Editing a nanobody against a dinitrogenase iron-molybdenum cofactor biosynthesis protein

The starting design was a 113-residue nanobody that the modelling could not place reliably on its target, a dinitrogenase iron-molybdenum cofactor biosynthesis protein (possibly a single domain of it) from the Terrabacteria group. All structures and binding effects described here were computed, and none was measured in a laboratory.

Target sequence: MRIAIPVQNNTKDTKVSTSFGRSPYFLIFDIKENVTQYIVNTAKDAQGGAGIKASQIIIDNKADVVITPQCGNNAYEVLKEAGIEVLESKGDIVEKNIIYYQNQKLNSLTDVHAGFHGAK

Starting nanobody: QVQLQESGGGLVQPGGSLRLSCAASGTIANILLMGWYRQAPGKERELVASISSSGYSAYAESVEGRFTISRDNVKNTLYLQMNSLKPEDTAMYYCRDSSSTSWGQGTQVTVSS

This is the structural model for those sequences.
Amino acid sequence: MRIAIPVQNNTKDTKVSTSFGRSPYFLIFDIKENVTQYIVNTAKDAQGGAGIKASQIIIDNKADVVITPQCGNNAYEVLKEAGIEVLESKGDIVEKNIIYYQNQKLNSLTDVHAGFHGAK
Amino acid sequence: QVQLQESGGGLVQPGGSLRLSCAASGTIANILLMGWYRQAPGKERELVASISSSGYSAYAESVEGRFTISRDNVKNTLYLQMNSLKPEDTAMYYCRDSSSTSWGQGTQVTVSS
Repeated sequence: MRIAIPVQNNTKDTKVSTSFGRSPYFLIFDIKENVTQYIVNTAKDAQGGAGIKASQIIIDNKADVVITPQCGNNAYEVLKEAGIEVLESKGDIVEKNIIYYQNQKLNSLTDVHAGFHGAK
Repeated sequence: QVQLQESGGGLVQPGGSLRLSCAASGTIANILLMGWYRQAPGKERELVASISSSGYSAYAESVEGRFTISRDNVKNTLYLQMNSLKPEDTAMYYCRDSSSTSWGQGTQVTVSS
């Protein structure tokens, strides 16, 4: 089980990024091995389609789950079609969101259209 | 990078209790996530419990209500209190932090009638 989270920087004190497609990094956490990796999000500077390109980076890194405050419809469909679960983050503390996931306390992002989350 | 040493395993009867310890070579206060894992012979290693730097915890369904993960930042030690032990809890137990690149030797827990 590998969890992907958009994050602001590549340090242990990093926070969840409010942008999915243009986040500076993705944190990849492997639950089975308890290993954290940081991936540079090369999509962040794309002229267009940043969310779709970021989704492909997530797929290429073998994520099974994405935890994010928001995700565009096109990116969501790419992730869903790849069999990746997309969950709405609660707050910006990375490790807290990982614990929430492990406790089954996170909602599917598809439910988020009824509740607003994120900045532009 | 801190180094972790597991201890506290042993042989116990079903329904018994054990407390596992994970001694760290340095401060654990800044470690994002720590966890206990176990591996039975012929099975894949599985997460048993995890705890955040803030003290939030999660448990595998098979141990919820019986096991308690905790940490002591003064002693730099992670604990697993195991109550109501069952034969299926028999395994080698390992502690780990989110920055680790290798597994320790572990501590054996054996629950036999």

Residues are numbered sequentially along each chain, without an antibody numbering scheme; CDR1, CDR2 and CDR3 are the nanobody's binding loops. Each trial edited the working design, the best nanobody so far, and was compared with it.

Trial 1 put tyrosine in place of Leu33 in CDR1 and asparagine in place of Ser52 in CDR2. Neither original residue had a known partner on the target. The pair was predicted to impair binding and was dropped. The variant's placement was also uncertain, so neither larger side chain could be singled out.

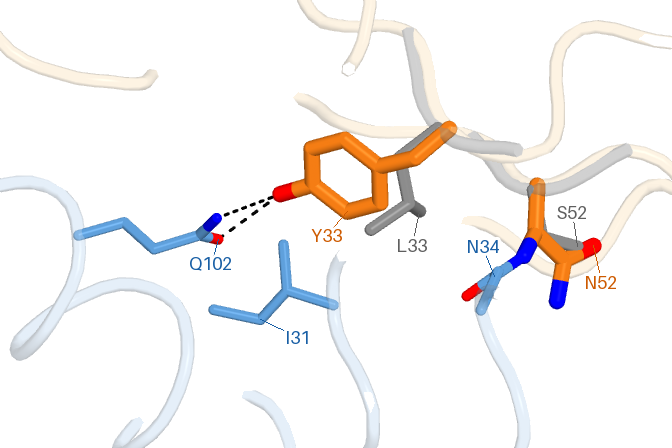
Tyrosine at 33 and asparagine at 52 with target Ile31, Asn34 and Gln102; old side chains are gray, new ones orange and target residues blue. Each close-up shows one of several predicted models, with close polar atoms joined by dashes; the text goes by what most predictions agree on, which may be fewer bonds.

Trial 2 tested glutamine in place of Ser52 and histidine in place of Tyr59, two CDR2 residues with no established contacts. Predicted affinity fell. No dependable pose emerged to show whether the longer side chain or the smaller ring was responsible.

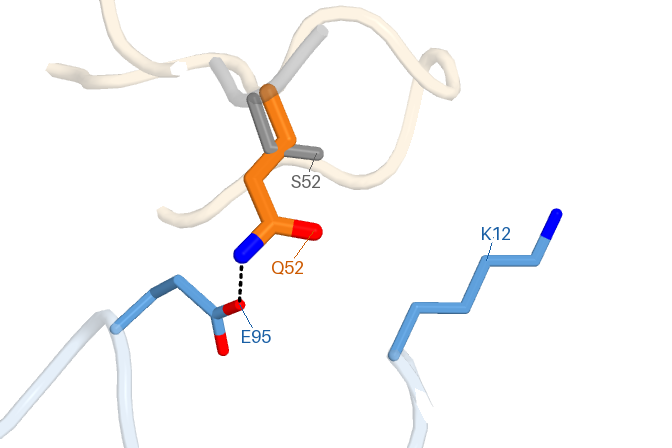
Glutamine at 52 with target Lys12 and Glu95.

In trial 3, arginine went in place of Ser50, another CDR2 residue whose partners were unknown. This variant was inferior by the score, and its position stayed unresolved. A long, charged side chain may have been hard to accommodate there.

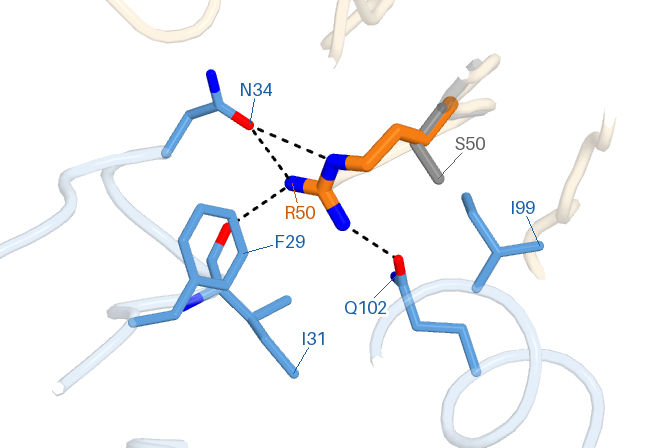
Arginine at 50 with target Phe29, Ile31, Asn34, Ile99 and Gln102.

Trial 4 used asparagine in place of Leu33, which still had no assignable contacts. The edit was expected to hurt. There was again no reliable pose, but together with trial 1 the result hinted that an aliphatic side chain suited this position.

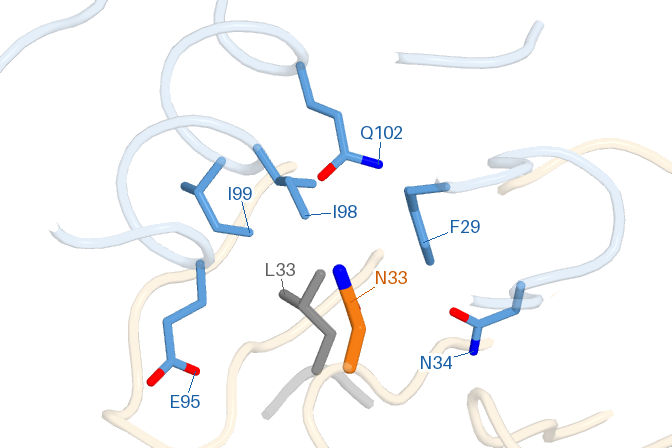
Asparagine at 33 with target Phe29, Asn34, Glu95, Ile98, Ile99 and Gln102.

Trial 5 put glycine in place of Ser53 in CDR2, whose partners were likewise undefined. Predicted affinity hardly moved, and the serine was retained. Glycine formed no lasting contact with the target, and the lost hydroxyl had apparently contributed little.

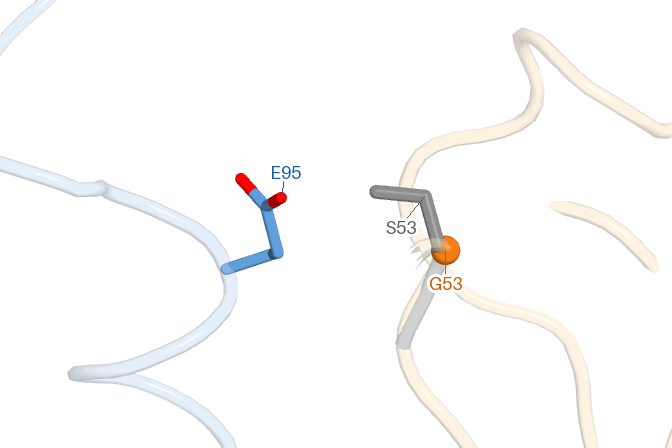
Glycine at 53 with target Glu95.

In trial 6, serine in place of Thr101 removed a methyl group from a CDR3 residue with no known contacts. The score was essentially level and the pose still uncertain. The starting sequence remained the working design.

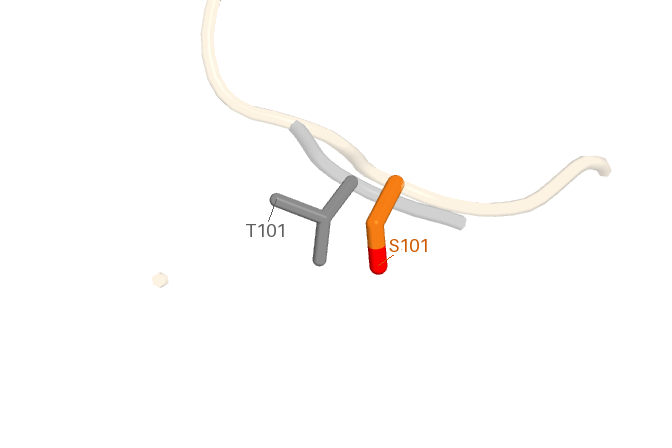
Serine at 101, with no target residue close enough to be drawn.

Trial 7 tested leucine in place of Ser53, still without an identified partner. The edit was predicted to improve binding greatly, and this variant became the working design. The nanobody now settled against a largely helical face of the target, with CDR2 along target Glu95, Ile99 and Asn103, and CDR3 by target Ile31. The leucine itself only grazed target Glu95, so its contacts did not explain the gain; it may have acted indirectly, through the loop's shape.

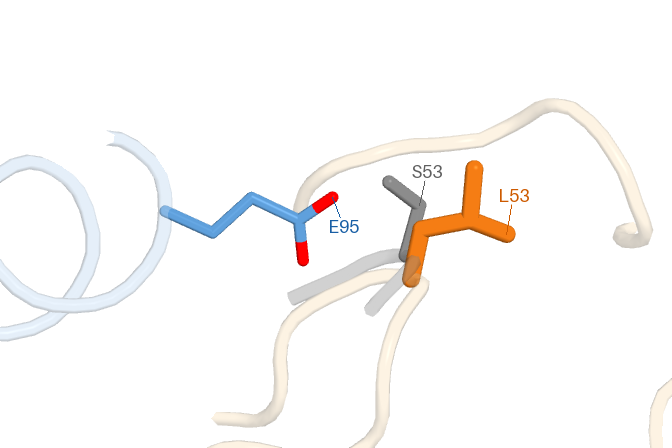
Leucine at 53 with target Glu95.

Trial 8 put leucine in place of Ala58, a CDR2 residue that rested against target Asn103. Predicted affinity fell steeply. The leucine reached target Ile99 as well as Asn103, and the binder's Ile31 and Ser98 gained contacts with target Asn34. However, the binder's Leu33, Leu47 and Tyr56 lost their packing against target Ile31, Gln102 and Glu95, respectively. The extra bulk probably pushed the nanobody out of its close fit, so the alanine stayed.

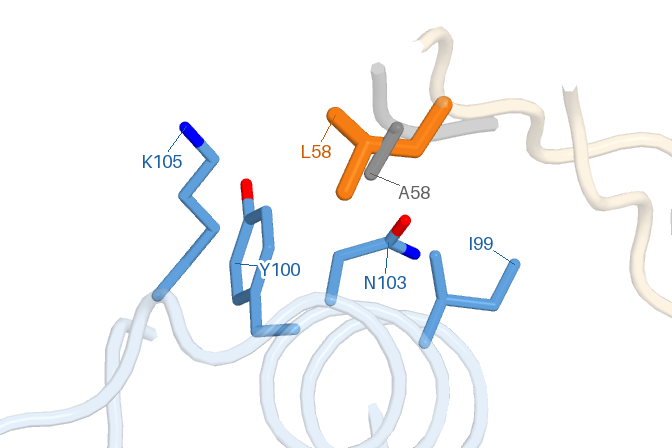
Leucine at 58 with target Ile99, Tyr100, Asn103 and Lys105.

Trial 9 examined asparagine in place of Ser52 on its own. The serine hydrogen-bonded to target Glu95 and lay against both that residue and Ile99. The variant was far inferior by the score and could no longer be placed reliably. Asparagine can also donate hydrogen bonds, but its larger amide probably did not fit where a short hydroxyl had met the glutamate.

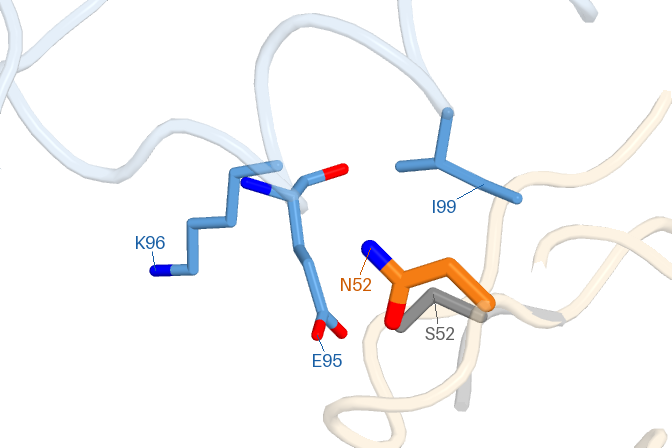
Asparagine at 52 with target Glu95, Lys96 and Ile99.

Trial 10 combined methionine in place of Ser57 with serine in place of Tyr59, both in CDR2. Ser57 brushed target Ile99, while Tyr59 made a backbone hydrogen bond to target Lys105. These edits were expected to hurt and were set aside. Both contacts survived, and the binder's Ser50 gained a hydrogen bond to target Gln102, while its Leu32 lost contact with target Ile98. That loss was not clearly the cause, and the two edits' effects could not be separated.

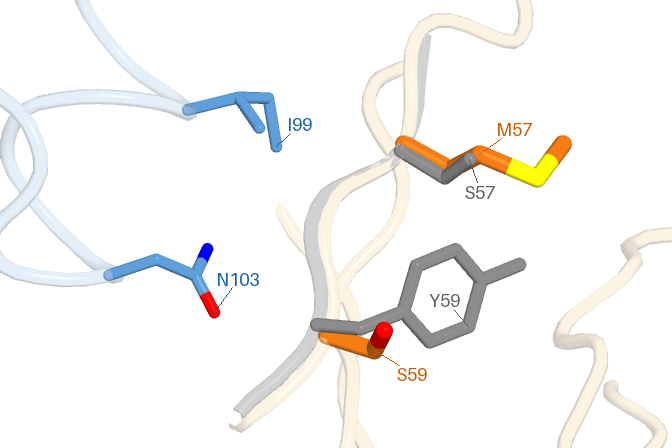
Methionine at 57 and serine at 59 with target Ile99 and Asn103.

Trial 11 paired tyrosine in place of Ile31, in CDR1, with asparagine in place of Ser52. The isoleucine had only slight contact with target Asn34, and the serine engaged target Glu95 and Ile99. The pair was predicted to impair binding severely, and the pose became uncertain. Asparagine alone had done the same, so the trial revealed little about the tyrosine.

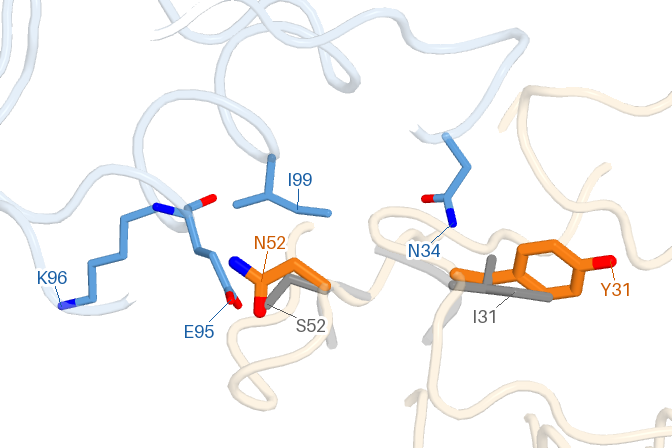
Tyrosine at 31 and asparagine at 52 with target Asn34, Glu95, Lys96 and Ile99.

In trial 12, asparagine went in place of Tyr56, whose ring lay across target Ile93, Glu95 and Lys96 from CDR2. Predicted affinity fell sharply, and no reliable pose remained. An aromatic ring can cover an isoleucine and the hydrocarbon stems of charged residues; a small polar amide probably offered too little surface.

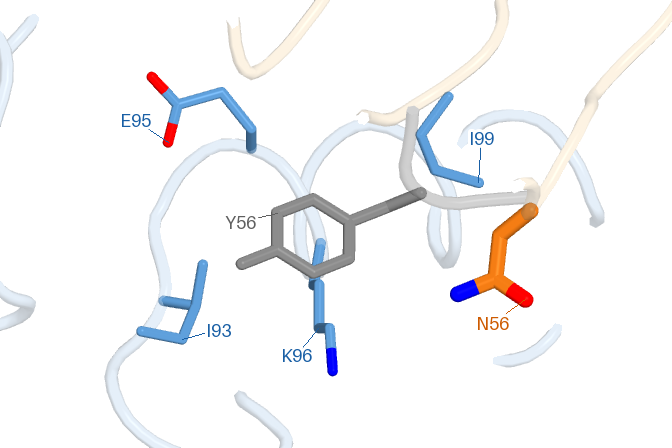
Asparagine at 56 with target Ile93, Glu95, Lys96 and Ile99.

Trial 13 put lysine in place of Ala58 and aspartate in place of Ser98. The alanine sat against target Asn103, and the serine, in CDR3, touched target Ile31 and hydrogen-bonded to its backbone. The combination was expected to hurt badly, and it left the nanobody's position unresolved. Lysine may have crowded position 58 as leucine seemed to, or the aspartate's charge may have been unwelcome; neither was tested alone.

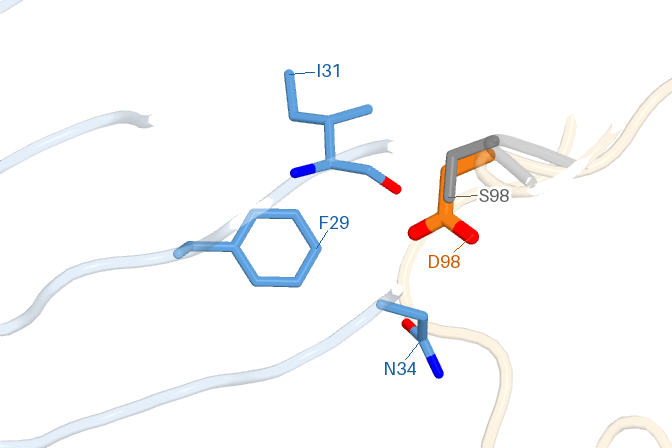
Aspartate at 98 with target Phe29, Ile31 and Asn34.

Trial 14 tested asparagine in place of Ser98, the residue bonded to the backbone of target Ile31. This variant was superior by the score and became the working design. Asparagine preserved the serine's contacts and added packing and a hydrogen bond with target Asn34. The binder's Ser99 gained a hydrogen bond to the backbone of target Lys32, its Ser50 gained one to target Gln102, and its Leu33 shifted from target Ile31 to Gln102. The longer, neutral amide probably helped by bridging two target residues.

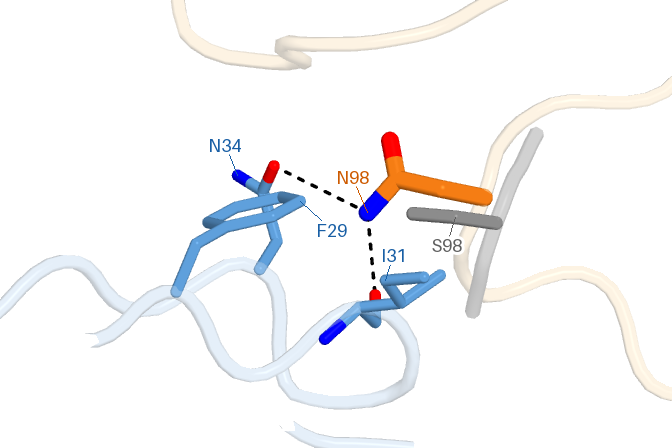
Asparagine at 98 with target Phe29, Ile31 and Asn34.

Trial 15 used leucine in place of Ile31, which skimmed target Asn34, and arginine in place of Ala58, which lay against target Asn103. Predicted affinity fell a long way, and the pose was no longer dependable. Every variant with a large residue at 58 had fared very poorly, making arginine the likelier cause, although the leucine could have contributed.

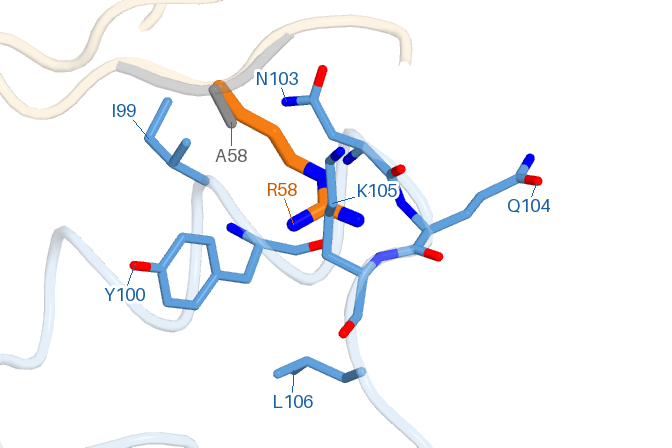
Arginine at 58 with target Ile99, Tyr100, Asn103, Gln104, Lys105 and Leu106.

Trial 16 put asparagine in place of Leu53, which lightly touched target Glu95, and glutamine in place of Ser99, a CDR3 residue bonded to the backbone of target Lys32. The pair was predicted to leave binding about the same and was not adopted. Asn53 kept the light contact. Gln99 bonded to the backbones of target Lys32 and Glu33 and leaned on target Asn34, while the binder's Asn98 lost its packing there. Gains and losses may have cancelled, and a hydrophobic residue at 53 did not appear essential in this variant.

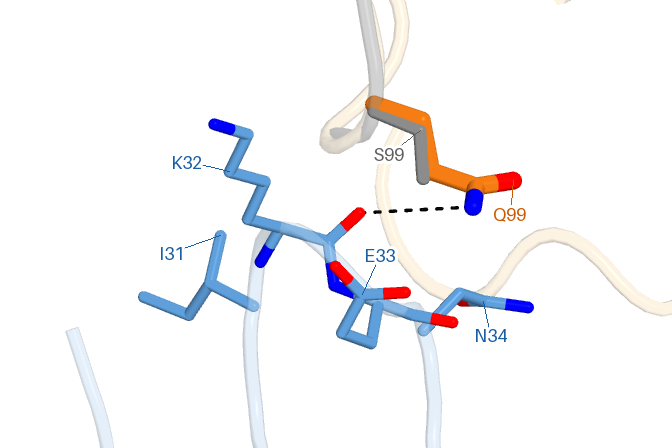
Glutamine at 99 with target Ile31, Lys32, Glu33 and Asn34.

In trial 17, glycine went in place of Ser54, a CDR2 residue that hydrogen-bonded to target Glu95 through both backbone and side chain. Predicted affinity held roughly steady, and the serine stayed. Glycine kept the backbone bond, though the binder's Leu32 lost contact with target Ile98. The hydroxyl's bond thus seemed dispensable.

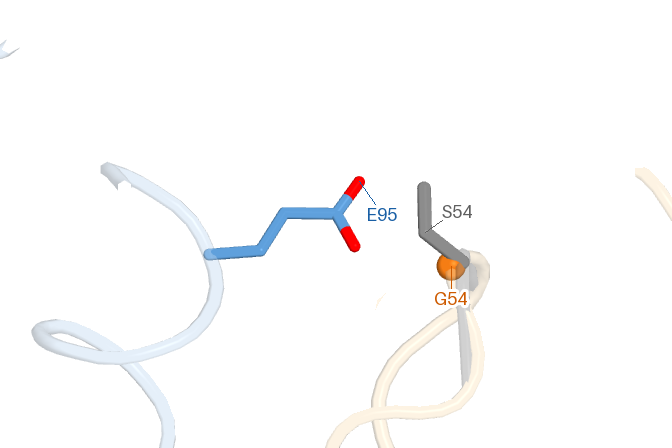
Glycine at 54 with target Glu95.

Trial 18 tested tryptophan in place of Tyr56, the ring spanning target Ile93, Glu95 and Lys96. The variant was about equal by the score, so the working design kept its tyrosine. Tryptophan covered target Ile93 and Lys96 but no longer Glu95. Set beside trial 12, this suggested that a broad aromatic surface mattered more than the particular ring.

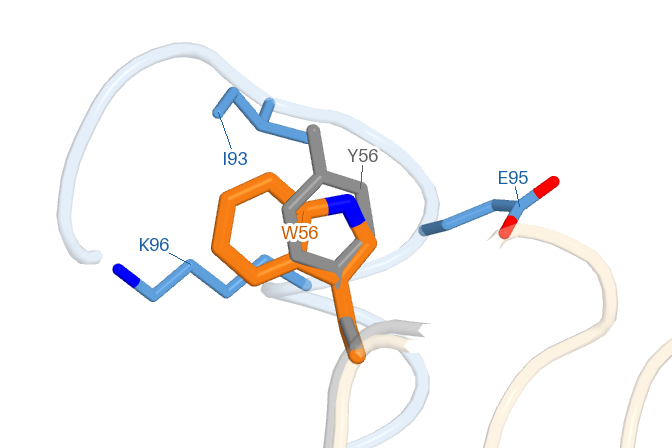
Tryptophan at 56 with target Ile93, Glu95 and Lys96.

Trial 19 combined serine in place of Ala29, a CDR1 residue without persistent target contact, and asparagine in place of Ser50, which hydrogen-bonded to target Gln102 and Asn103. The pair was predicted to improve binding and was adopted. Ser29 likewise made no lasting contact. Asn50 kept both bonds, nestled against target Ile99 and bonded to its backbone. The binder's Ala58 gained packing against target Tyr100 and a backbone hydrogen bond to target Asn103, while its Leu32 lost contact with target Ile98. The contacts pointed to Asn50, a compact amide with more reach than serine and without arginine's bulk or charge, but neither edit was isolated.

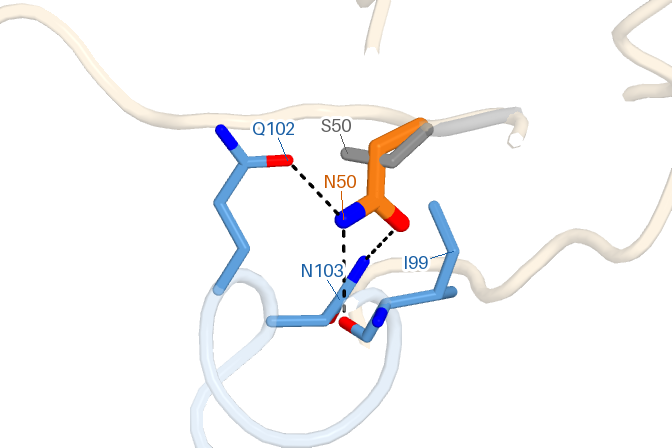
Asparagine at 50 with target Ile99, Gln102 and Asn103.

This variant was the best design overall. It carried Ser29, Asn50, Leu53 and Asn98, had a confidently modelled interface, and was far superior to the starting design by the score.

Final nanobody: QVQLQESGGGLVQPGGSLRLSCAASGTISNILLMGWYRQAPGKERELVANISLSGYSAYAESVEGRFTISRDNVKNTLYLQMNSLKPEDTAMYYCRDNSSTSWGQGTQVTVSS

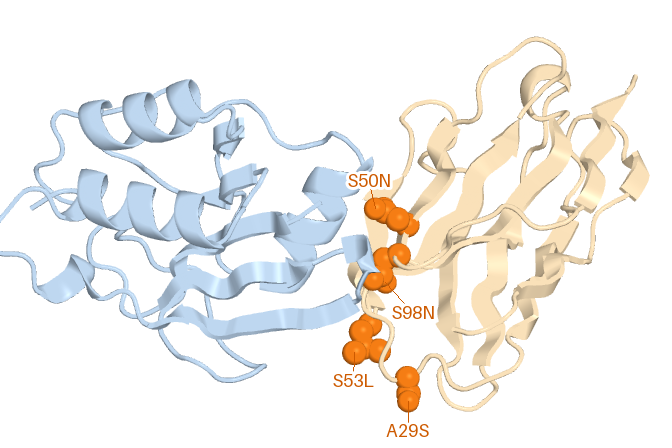
The final complex, with the target pale blue, the binder pale orange and the side chains that differ from the start as orange spheres.

Against this target, the predictions favored a close fit of CDR2 along the helix bearing target Glu95, Ile99, Gln102 and Asn103. On the binder, that meant a small serine at 52 to meet the glutamate, an aromatic ring at 56 over target Ile93 and Lys96, and a small alanine at 58. Asparagine at 50, tested only alongside Ser29, linked three residues of the helix. The binder's positions 54 and 59 supplied backbone hydrogen bonds to target Glu95 and Lys105. Leucine at 53 brought the large predicted gain, although its contacts did not show why.

Beside CDR2, the modelled interface rested on nonpolar side chains: the binder's Leu32 against target Phe29 and Glu95, its Leu33 against target Phe29, Ile98, Ile99 and Gln102, and its framework Leu47 against target Gln102 and Asn103. Along the target's stretch from Ile31 to Asn34, the predictions favored neutral hydrogen-bonding groups, especially asparagine at binder position 98, supported by the binder's Ser99 and the backbones of its Asn30 and Leu32.

The predictions argued most strongly against enlarging binder positions 52 and 58 or replacing the ring at 56 with a small polar group. They also disfavored arginine at 50 and asparagine at 33, though both were tried only before a reliable pose existed. Added contacts were favored only when the surrounding fit largely survived.